# A nanobody against the C2 domain of extended synaptotagmin-2

The target was a C2 domain of mouse extended synaptotagmin-2, a protein that tethers the endoplasmic reticulum to the plasma membrane. The site lay across several β-strands and their neighbouring loops. Every structure and effect on binding described here was computed rather than measured.

Target sequence: PLGQIQLTIRHSSQRNKLIVVVHSCRNLIAFSEDGSDPYVRMYLLPDKRRSGRRKTHVSKKTLNPVFDQSFDFSVSLPEVQRRTLDVAVKNSGGFLSKDKGLLGKVLVVLASEELAKGWTQWY

Starting nanobody: EVQLVESGGGLVQPGGSLRLSCAASGFTDFSSYKIGWVRRAPGKGEELVARILPEFGLTYYADSVKGRFTISADISKNTAYLQMNSLRVEDTAVYYCARGGISPGNGGRMTIWGQGTLVTVSS

Computed backbone of the complex, before any changes:
Amino acid sequence: PLGQIQLTIRHSSQRNKLIVVVHSCRNLIAFSEDGSDPYVRMYLLPDKRRSGRRKTHVSKKTLNPVFDQSFDFSVSLPEVQRRTLDVAVKNSGGFLSKDKGLLGKVLVVLASEELAKGWTQWY
Amino acid sequence: EVQLVESGGGLVQPGGSLRLSCAASGFTDFSSYKIGWVRRAPGKGEELVARILPEFGLTYYADSVKGRFTISADISKNTAYLQMNSLRVEDTAVYYCARGGISPGNGGRMTIWGQGTLVTVSS
């Protein structure tokens, strides 16, 4: 019973950007008695450089965070359709940091004819 | 000048129902914002109860109200509603209608607030 994340994903040819809106998560696991302090980080693979990483704010003490944050990646439509969006939900806070506080992870393949129109989906 | 005016609060017994309304005026594009309800009870901080993103057709509910409360919007009337069923004593609070954008830096933040309407759930 892993938690879920709701995203809107769309490519704007006018702006030459992949737009990702991180709406919310639900049913995340708790890493303490007070729940978790989740945030979401994303890469547009294969780019794994820190400069290409996007992160939400931290939502404290919740298993059902609401972020409502949008992010963009500069990329053409043909190029983005060859890429994968790597989305991880993480707990901000102290573990021994070896497991890095992972609460959930999804890879979204962007090879879709619907990308220009966009979609909203739970993952 | 943008204004949000709440109505529908009052005194109700446990198990009862109330419908809150939030009429927006001065908006040029009601559907492009998030609209929601935040409550404040004595001795507690603010709690986002529910919000709707009309552009995306998306809703969010706090765990404490899920299954009992329903948020909706009538774009033609620039009005959001919160149907509150199966009310409990712990739902007693001042309920504020609020509006915010969906953008970097404003994620999760409400920037325009109504005056609030008191909901008291008591025997």

Residues are numbered sequentially along each chain, without an antibody numbering scheme, and all mutations were in the nanobody. At the start, its Lys34 and Arg51 formed salt bridges with target Asp68. CDR2 also packed against target Gln6, Thr8, His23, Val66 and Thr120, while CDR3 ran alongside target residues 67 to 70. Each trial was built on and compared with the reference, the best design up to that point.

## Trial 1: Leu58Pro

Leu58 in CDR2, which rested against target Gln6, His23 and Thr120, became proline. The variant was predicted to bind more weakly and was set aside. No reliable pose emerged, but proline's restricted backbone and missing amide hydrogen may have distorted CDR2.

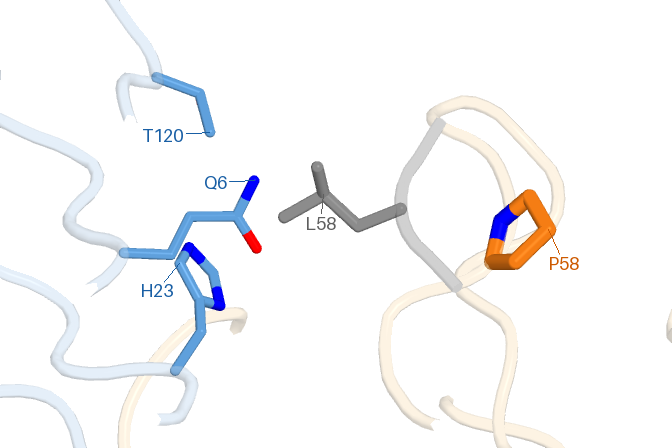
Leu58Pro is overlaid on the reference pose, with the old side chain gray, the new one orange and target Gln6, His23 and Thr120 blue. The close-ups each come from a single predicted structure, whose polar contacts are dashed; the text counts only contacts that most of the models share.

## Trial 2: Lys34Asn and Gly107Asn

Asparagine replaced both Lys34 in CDR1, a salt-bridge partner of target Asp68, and Gly107 in CDR3, which grazed target His57 and residues 67 to 69. The pair underperformed in silico and was dropped. The complex could not be modelled with confidence. Losing the positive charge was a plausible cause, though the added bulk at 107 could also have mattered.

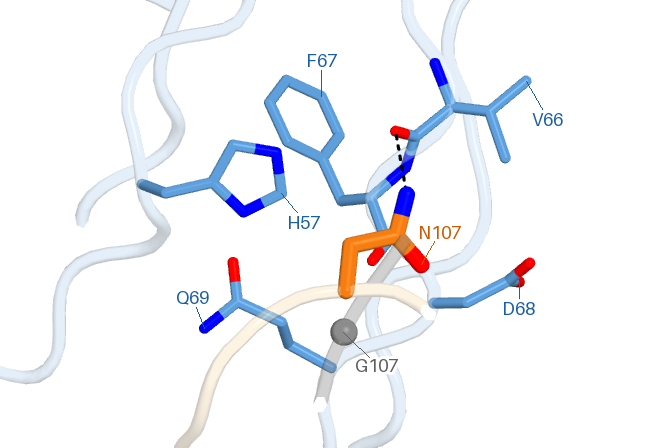
Gly107Asn is shown with target His57, Phe67, Asp68 and Gln69.

## Trial 3: Ile102Leu and Met110Phe

In CDR3, Ile102, which packed against target Asp68, became leucine, and Met110, which had no lasting target contact, became phenylalanine. This design was predicted to bind far more tightly and became the reference. Leu102 still touched Asp68 and gained a backbone-to-backbone hydrogen bond with target Ser70, while Phe110 made no steady contact. The loop may have settled more closely along the target strand, but neither mutation could be credited alone.

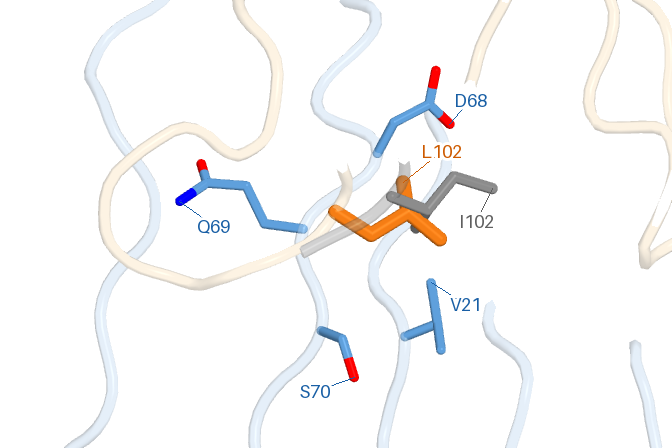
Ile102Leu is shown with target Val21, Asp68, Gln69 and Ser70.

## Trial 4: Pro104Gln and Gly107Ser

Pro104 in CDR3, in light contact with target Gln69 and Ser70, became glutamine, and Gly107, skimming target His57 and residues 67 to 69, became serine. Predicted binding was weaker, so the reference stood. Ser107 packed against target Gln69, but Gln104 found no steady partner, and nanobody Phe56 lost its contact with target Val21. Proline and glycine both have unusual backbone preferences, so replacing them may have altered the loop's shape.

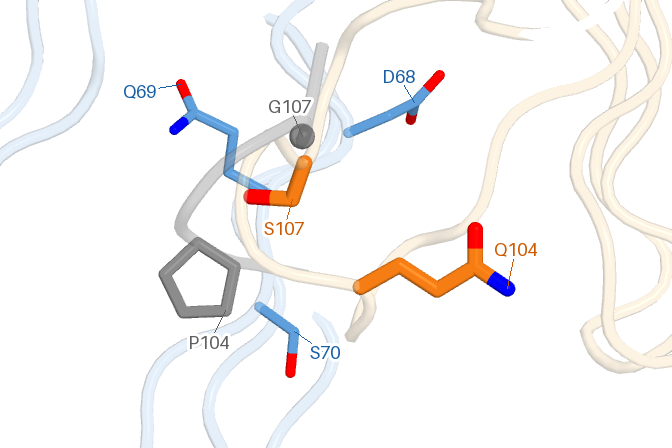
Pro104Gln and Gly107Ser are shown with target Asp68, Gln69 and Ser70.

## Trial 5: Leu102Glu

Glutamate replaced Leu102, which lay against target Asp68 and shared a backbone hydrogen bond with target Ser70. The variant underperformed by a wide margin in silico and was discarded. It gave no dependable pose. A negative charge here was probably repelled by Asp68 and costly to bury.

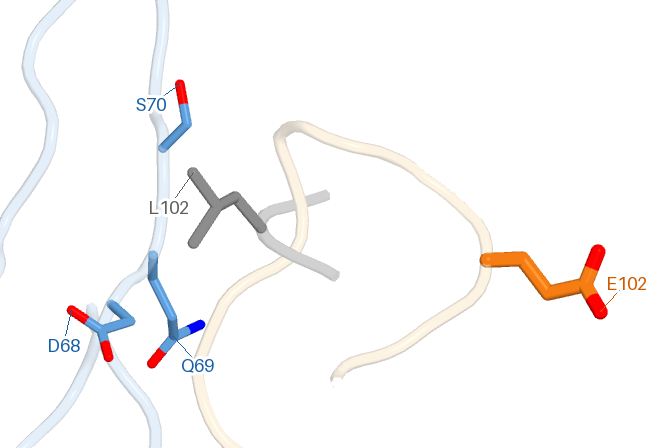
Leu102Glu is overlaid on the reference pose beside target Asp68, Gln69 and Ser70.

## Trial 6: Lys34Phe and Phe56Arg

Lys34, paired with target Asp68, became phenylalanine, while Phe56 in CDR2, which covered target Thr8, Val21 and His23, became arginine. The result was predicted to bind much more weakly and was not kept. Its placement on the target was uncertain. Removing a salt bridge or putting a charge on a partly nonpolar patch could each have been responsible.

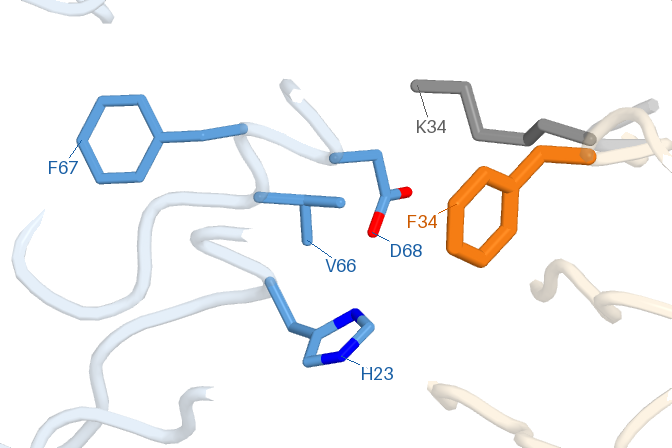
Lys34Phe is overlaid on the reference pose near target His23, Val66, Phe67 and Asp68.

## Trial 7: Leu58Val and Leu102Ile

Leu58, against target Gln6, His23 and Thr120, was shortened to valine, and Leu102, in contact with target Asp68 and Ser70, returned to isoleucine. The pair outperformed the reference in silico and was carried forward. Val58 kept the same partners. Ile102 packed against target Val21 and Ser70 as well as Asp68, and it retained the backbone hydrogen bond, which therefore did not require leucine. Both new residues were β-branched and may have favored an extended backbone, although their contributions were not separated.

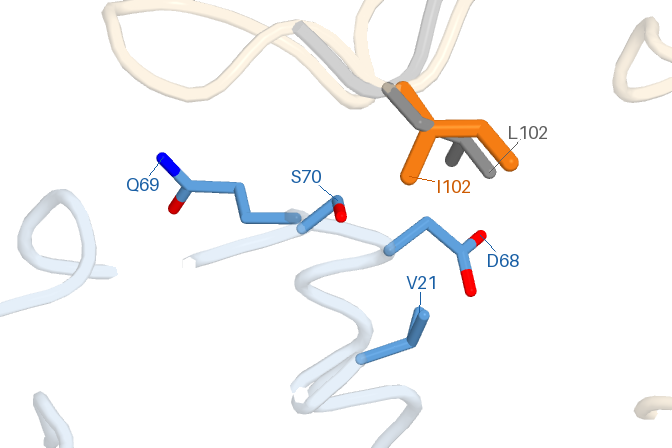
Leu102Ile is shown with target Val21, Asp68, Gln69 and Ser70.

## Trial 8: Pro54Ile and Gly105Glu

Pro54 in CDR2 became isoleucine and Gly105 in CDR3 became glutamate; neither had touched the target consistently. The variant was predicted to bind more weakly, leaving the reference unchanged. The new side chains also lacked steady contacts. Elsewhere, nanobody Pro104 gained packing against target Ser70 and Phe71, but Phe56 lost target His23 and Val58 lost target Gln6. This suggested an indirect shift in how the loops sat.

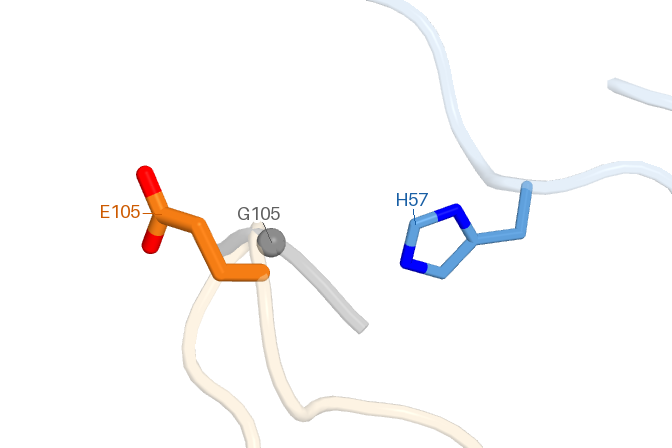
Gly105Glu is shown with target His57.

## Trial 9: Arg51Lys and Pro104Thr

Arg51 in CDR2, salt-bridged to target Asp68, became lysine, and Pro104, which brushed target Gln69 and Ser70, became threonine. In silico, the design underperformed badly and was rejected. No convincing complex was obtained. Lysine preserved the charge but may have lacked arginine's reach and hydrogen-bonding geometry, and losing the proline could also have loosened CDR3.

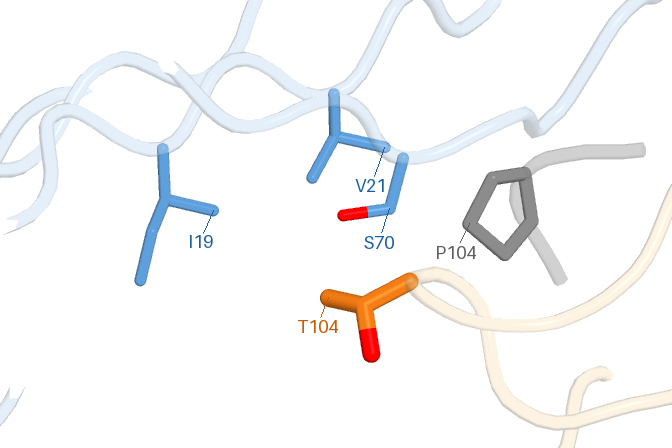
Pro104Thr is overlaid on the reference pose near target Ile19, Val21 and Ser70.

## Trial 10: Leu53Tyr and Gly108Ile

Tyrosine replaced Leu53 in CDR2, which lightly touched target His23 and Asp68, and isoleucine replaced Gly108 in CDR3, which just reached target Phe67 and Asp68. Predicted binding was far weaker, and neither mutation was retained. The pose was unreliable, but both residues had grown, so crowding around Asp68 was a reasonable suspicion.

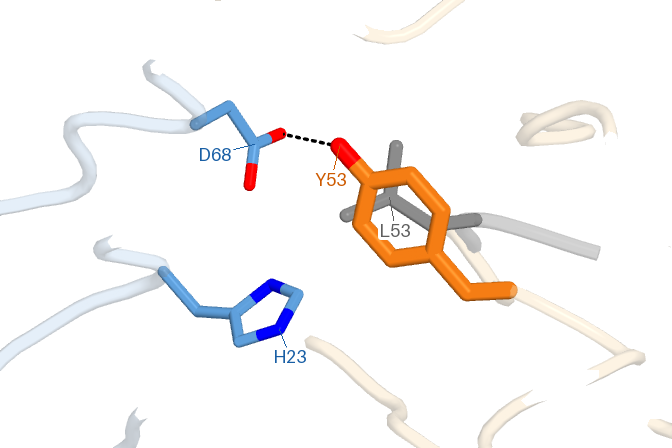
Leu53Tyr is shown with target His23 and Asp68.

## Trial 11: Gly105Pro

Gly105, a CDR3 residue without a lasting target contact, became proline. The variant was predicted to bind more tightly and took over as the reference. Pro105 had no steady partner either, so contacts did not explain the gain. Proline may have stiffened the loop in a shape suited to the site.

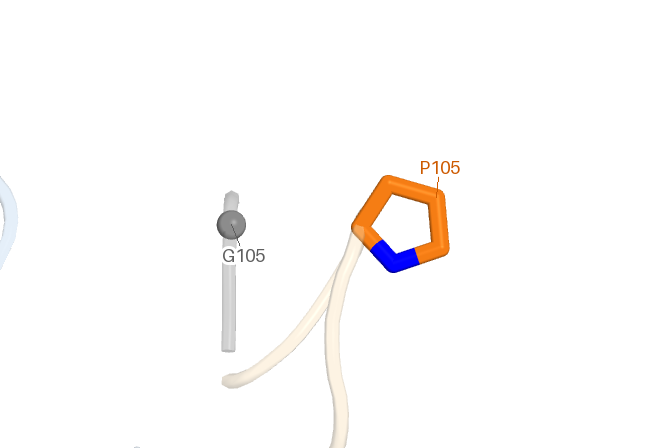
Gly105Pro is shown with no target residue close enough to be drawn.

## Trial 12: Val58Thr and Ile102His

Val58, then against target Gln6 and His23, became threonine, and Ile102, against target Val21, Asp68 and Ser70, became histidine. The pair underperformed heavily in silico and was dropped. Thr58 kept valine's partners. His102 held on to Ser70 and made additional hydrogen bonds with it, but no longer packed against Val21 or Asp68. The polar contacts apparently did not repay the lost packing, though threonine may have carried its own cost.

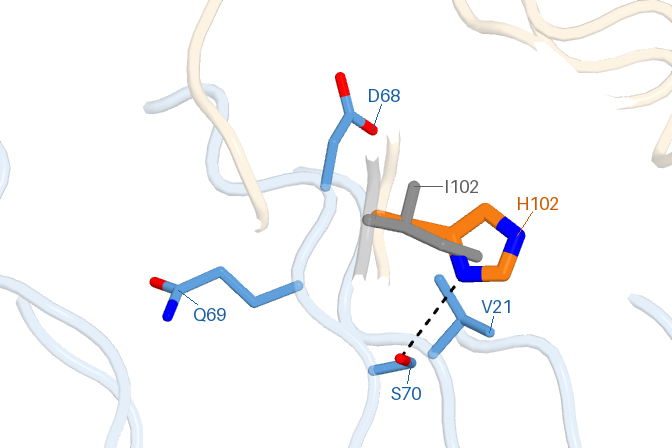
Ile102His is shown with target Val21, Asp68, Gln69 and Ser70.

## Trial 13: Phe56Ile and Gly107Asn

Phe56, lying over target Thr8, Val21 and His23, became isoleucine, and Gly107, grazing target His57, Asp68 and Gln69, became asparagine. The design was predicted to bind much more weakly, and the reference remained. Both new residues made only glancing contacts. Nanobody Leu53 lost its packing and Gly108 its backbone hydrogen bond with target Asp68, while Val58 lost target Gln6. Either the missing aromatic ring or the extra bulk at 107 could have unsettled the wider interface.

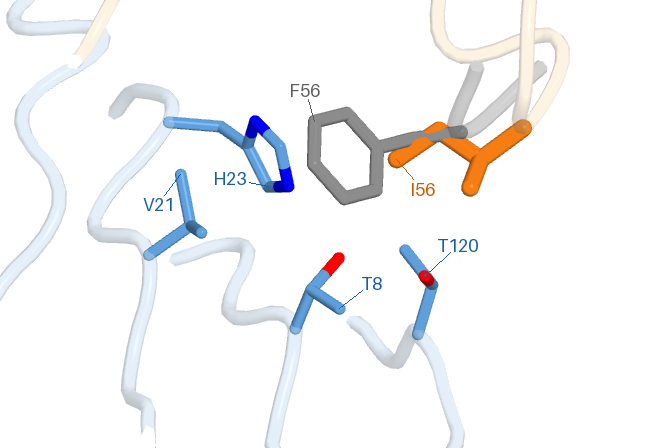
Phe56Ile is shown with target Thr8, Val21, His23 and Thr120.

## Trial 14: Lys34Thr and Gly107Pro

Threonine replaced Lys34, the CDR1 partner of target Asp68, and proline replaced Gly107, in faint contact with target His57, Asp68 and Gln69. The variant greatly underperformed in silico and was set aside. It yielded no trustworthy pose. The lost charge was again a likely factor, and proline may have been unable to adopt glycine's backbone angles.

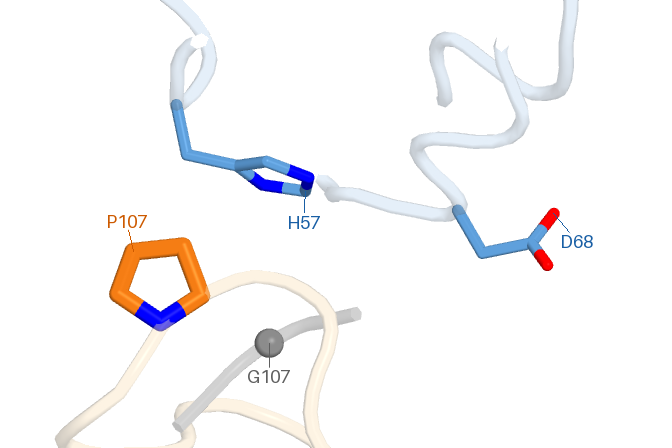
Gly107Pro is overlaid on the reference pose beside target His57 and Asp68.

## Trial 15: Ile102Met and Gly108Asp

Ile102, which contacted target Val21, Asp68 and Ser70, became methionine, and Gly108, hydrogen-bonded backbone to backbone with target Asp68, became aspartate. Binding was predicted to be far weaker, so the reference was kept. The bound arrangement was uncertain. Aspartate may have repelled Asp68, while flexible methionine may have packed less well than isoleucine.

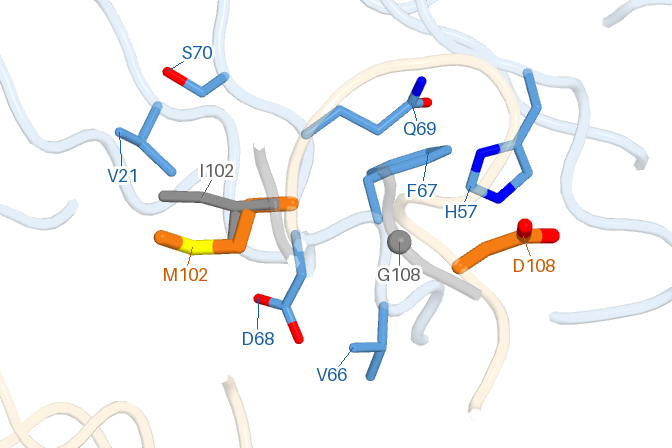
Ile102Met and Gly108Asp are shown with target Val21, His57 and residues 66 to 70.

## The final design

The best design came from trial 11 and differed from the start by Leu58Val, Gly105Pro and Met110Phe. It was predicted to bind far more tightly than the starting nanobody, with a confidently modelled interface.

Final nanobody: EVQLVESGGGLVQPGGSLRLSCAASGFTDFSSYKIGWVRRAPGKGEELVARILPEFGVTYYADSVKGRFTISADISKNTAYLQMNSLRVEDTAVYYCARGGISPPNGGRFTIWGQGTLVTVSS

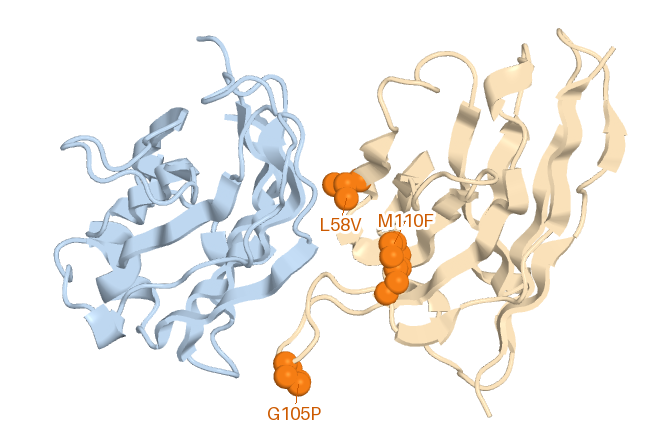
The whole final complex is shown with the target pale blue, the nanobody pale orange and the side chains that differ from the start as orange spheres.

## What the predictions favored

The predictions favored a nanobody organized around target Asp68, with Lys34 and Arg51 supplying salt bridges and Leu53 packing alongside. CDR3 followed the target backbone, with hydrogen bonds from Ile102 to target Ser70 and from Gly108 to Asp68. Position 102 did best with a branched, nonpolar side chain. The preferred CDR2 placed aromatic Phe56 over target Thr8, Val21 and His23, and compact Val58 against target Gln6 and His23. Nanobody Tyr60 and framework Leu48 covered target Val66, but neither was varied. Pro105 and Phe110 were retained without steady contacts, and only the proline's benefit was isolated.

Single mutations argued against proline at 58 and glutamate at 102. Paired mutations suggested, less conclusively, keeping both basic residues, the ring at 56, the prolines at 54 and 104 and the glycines at 107 and 108, and avoiding extra bulk or negative charge near target Asp68.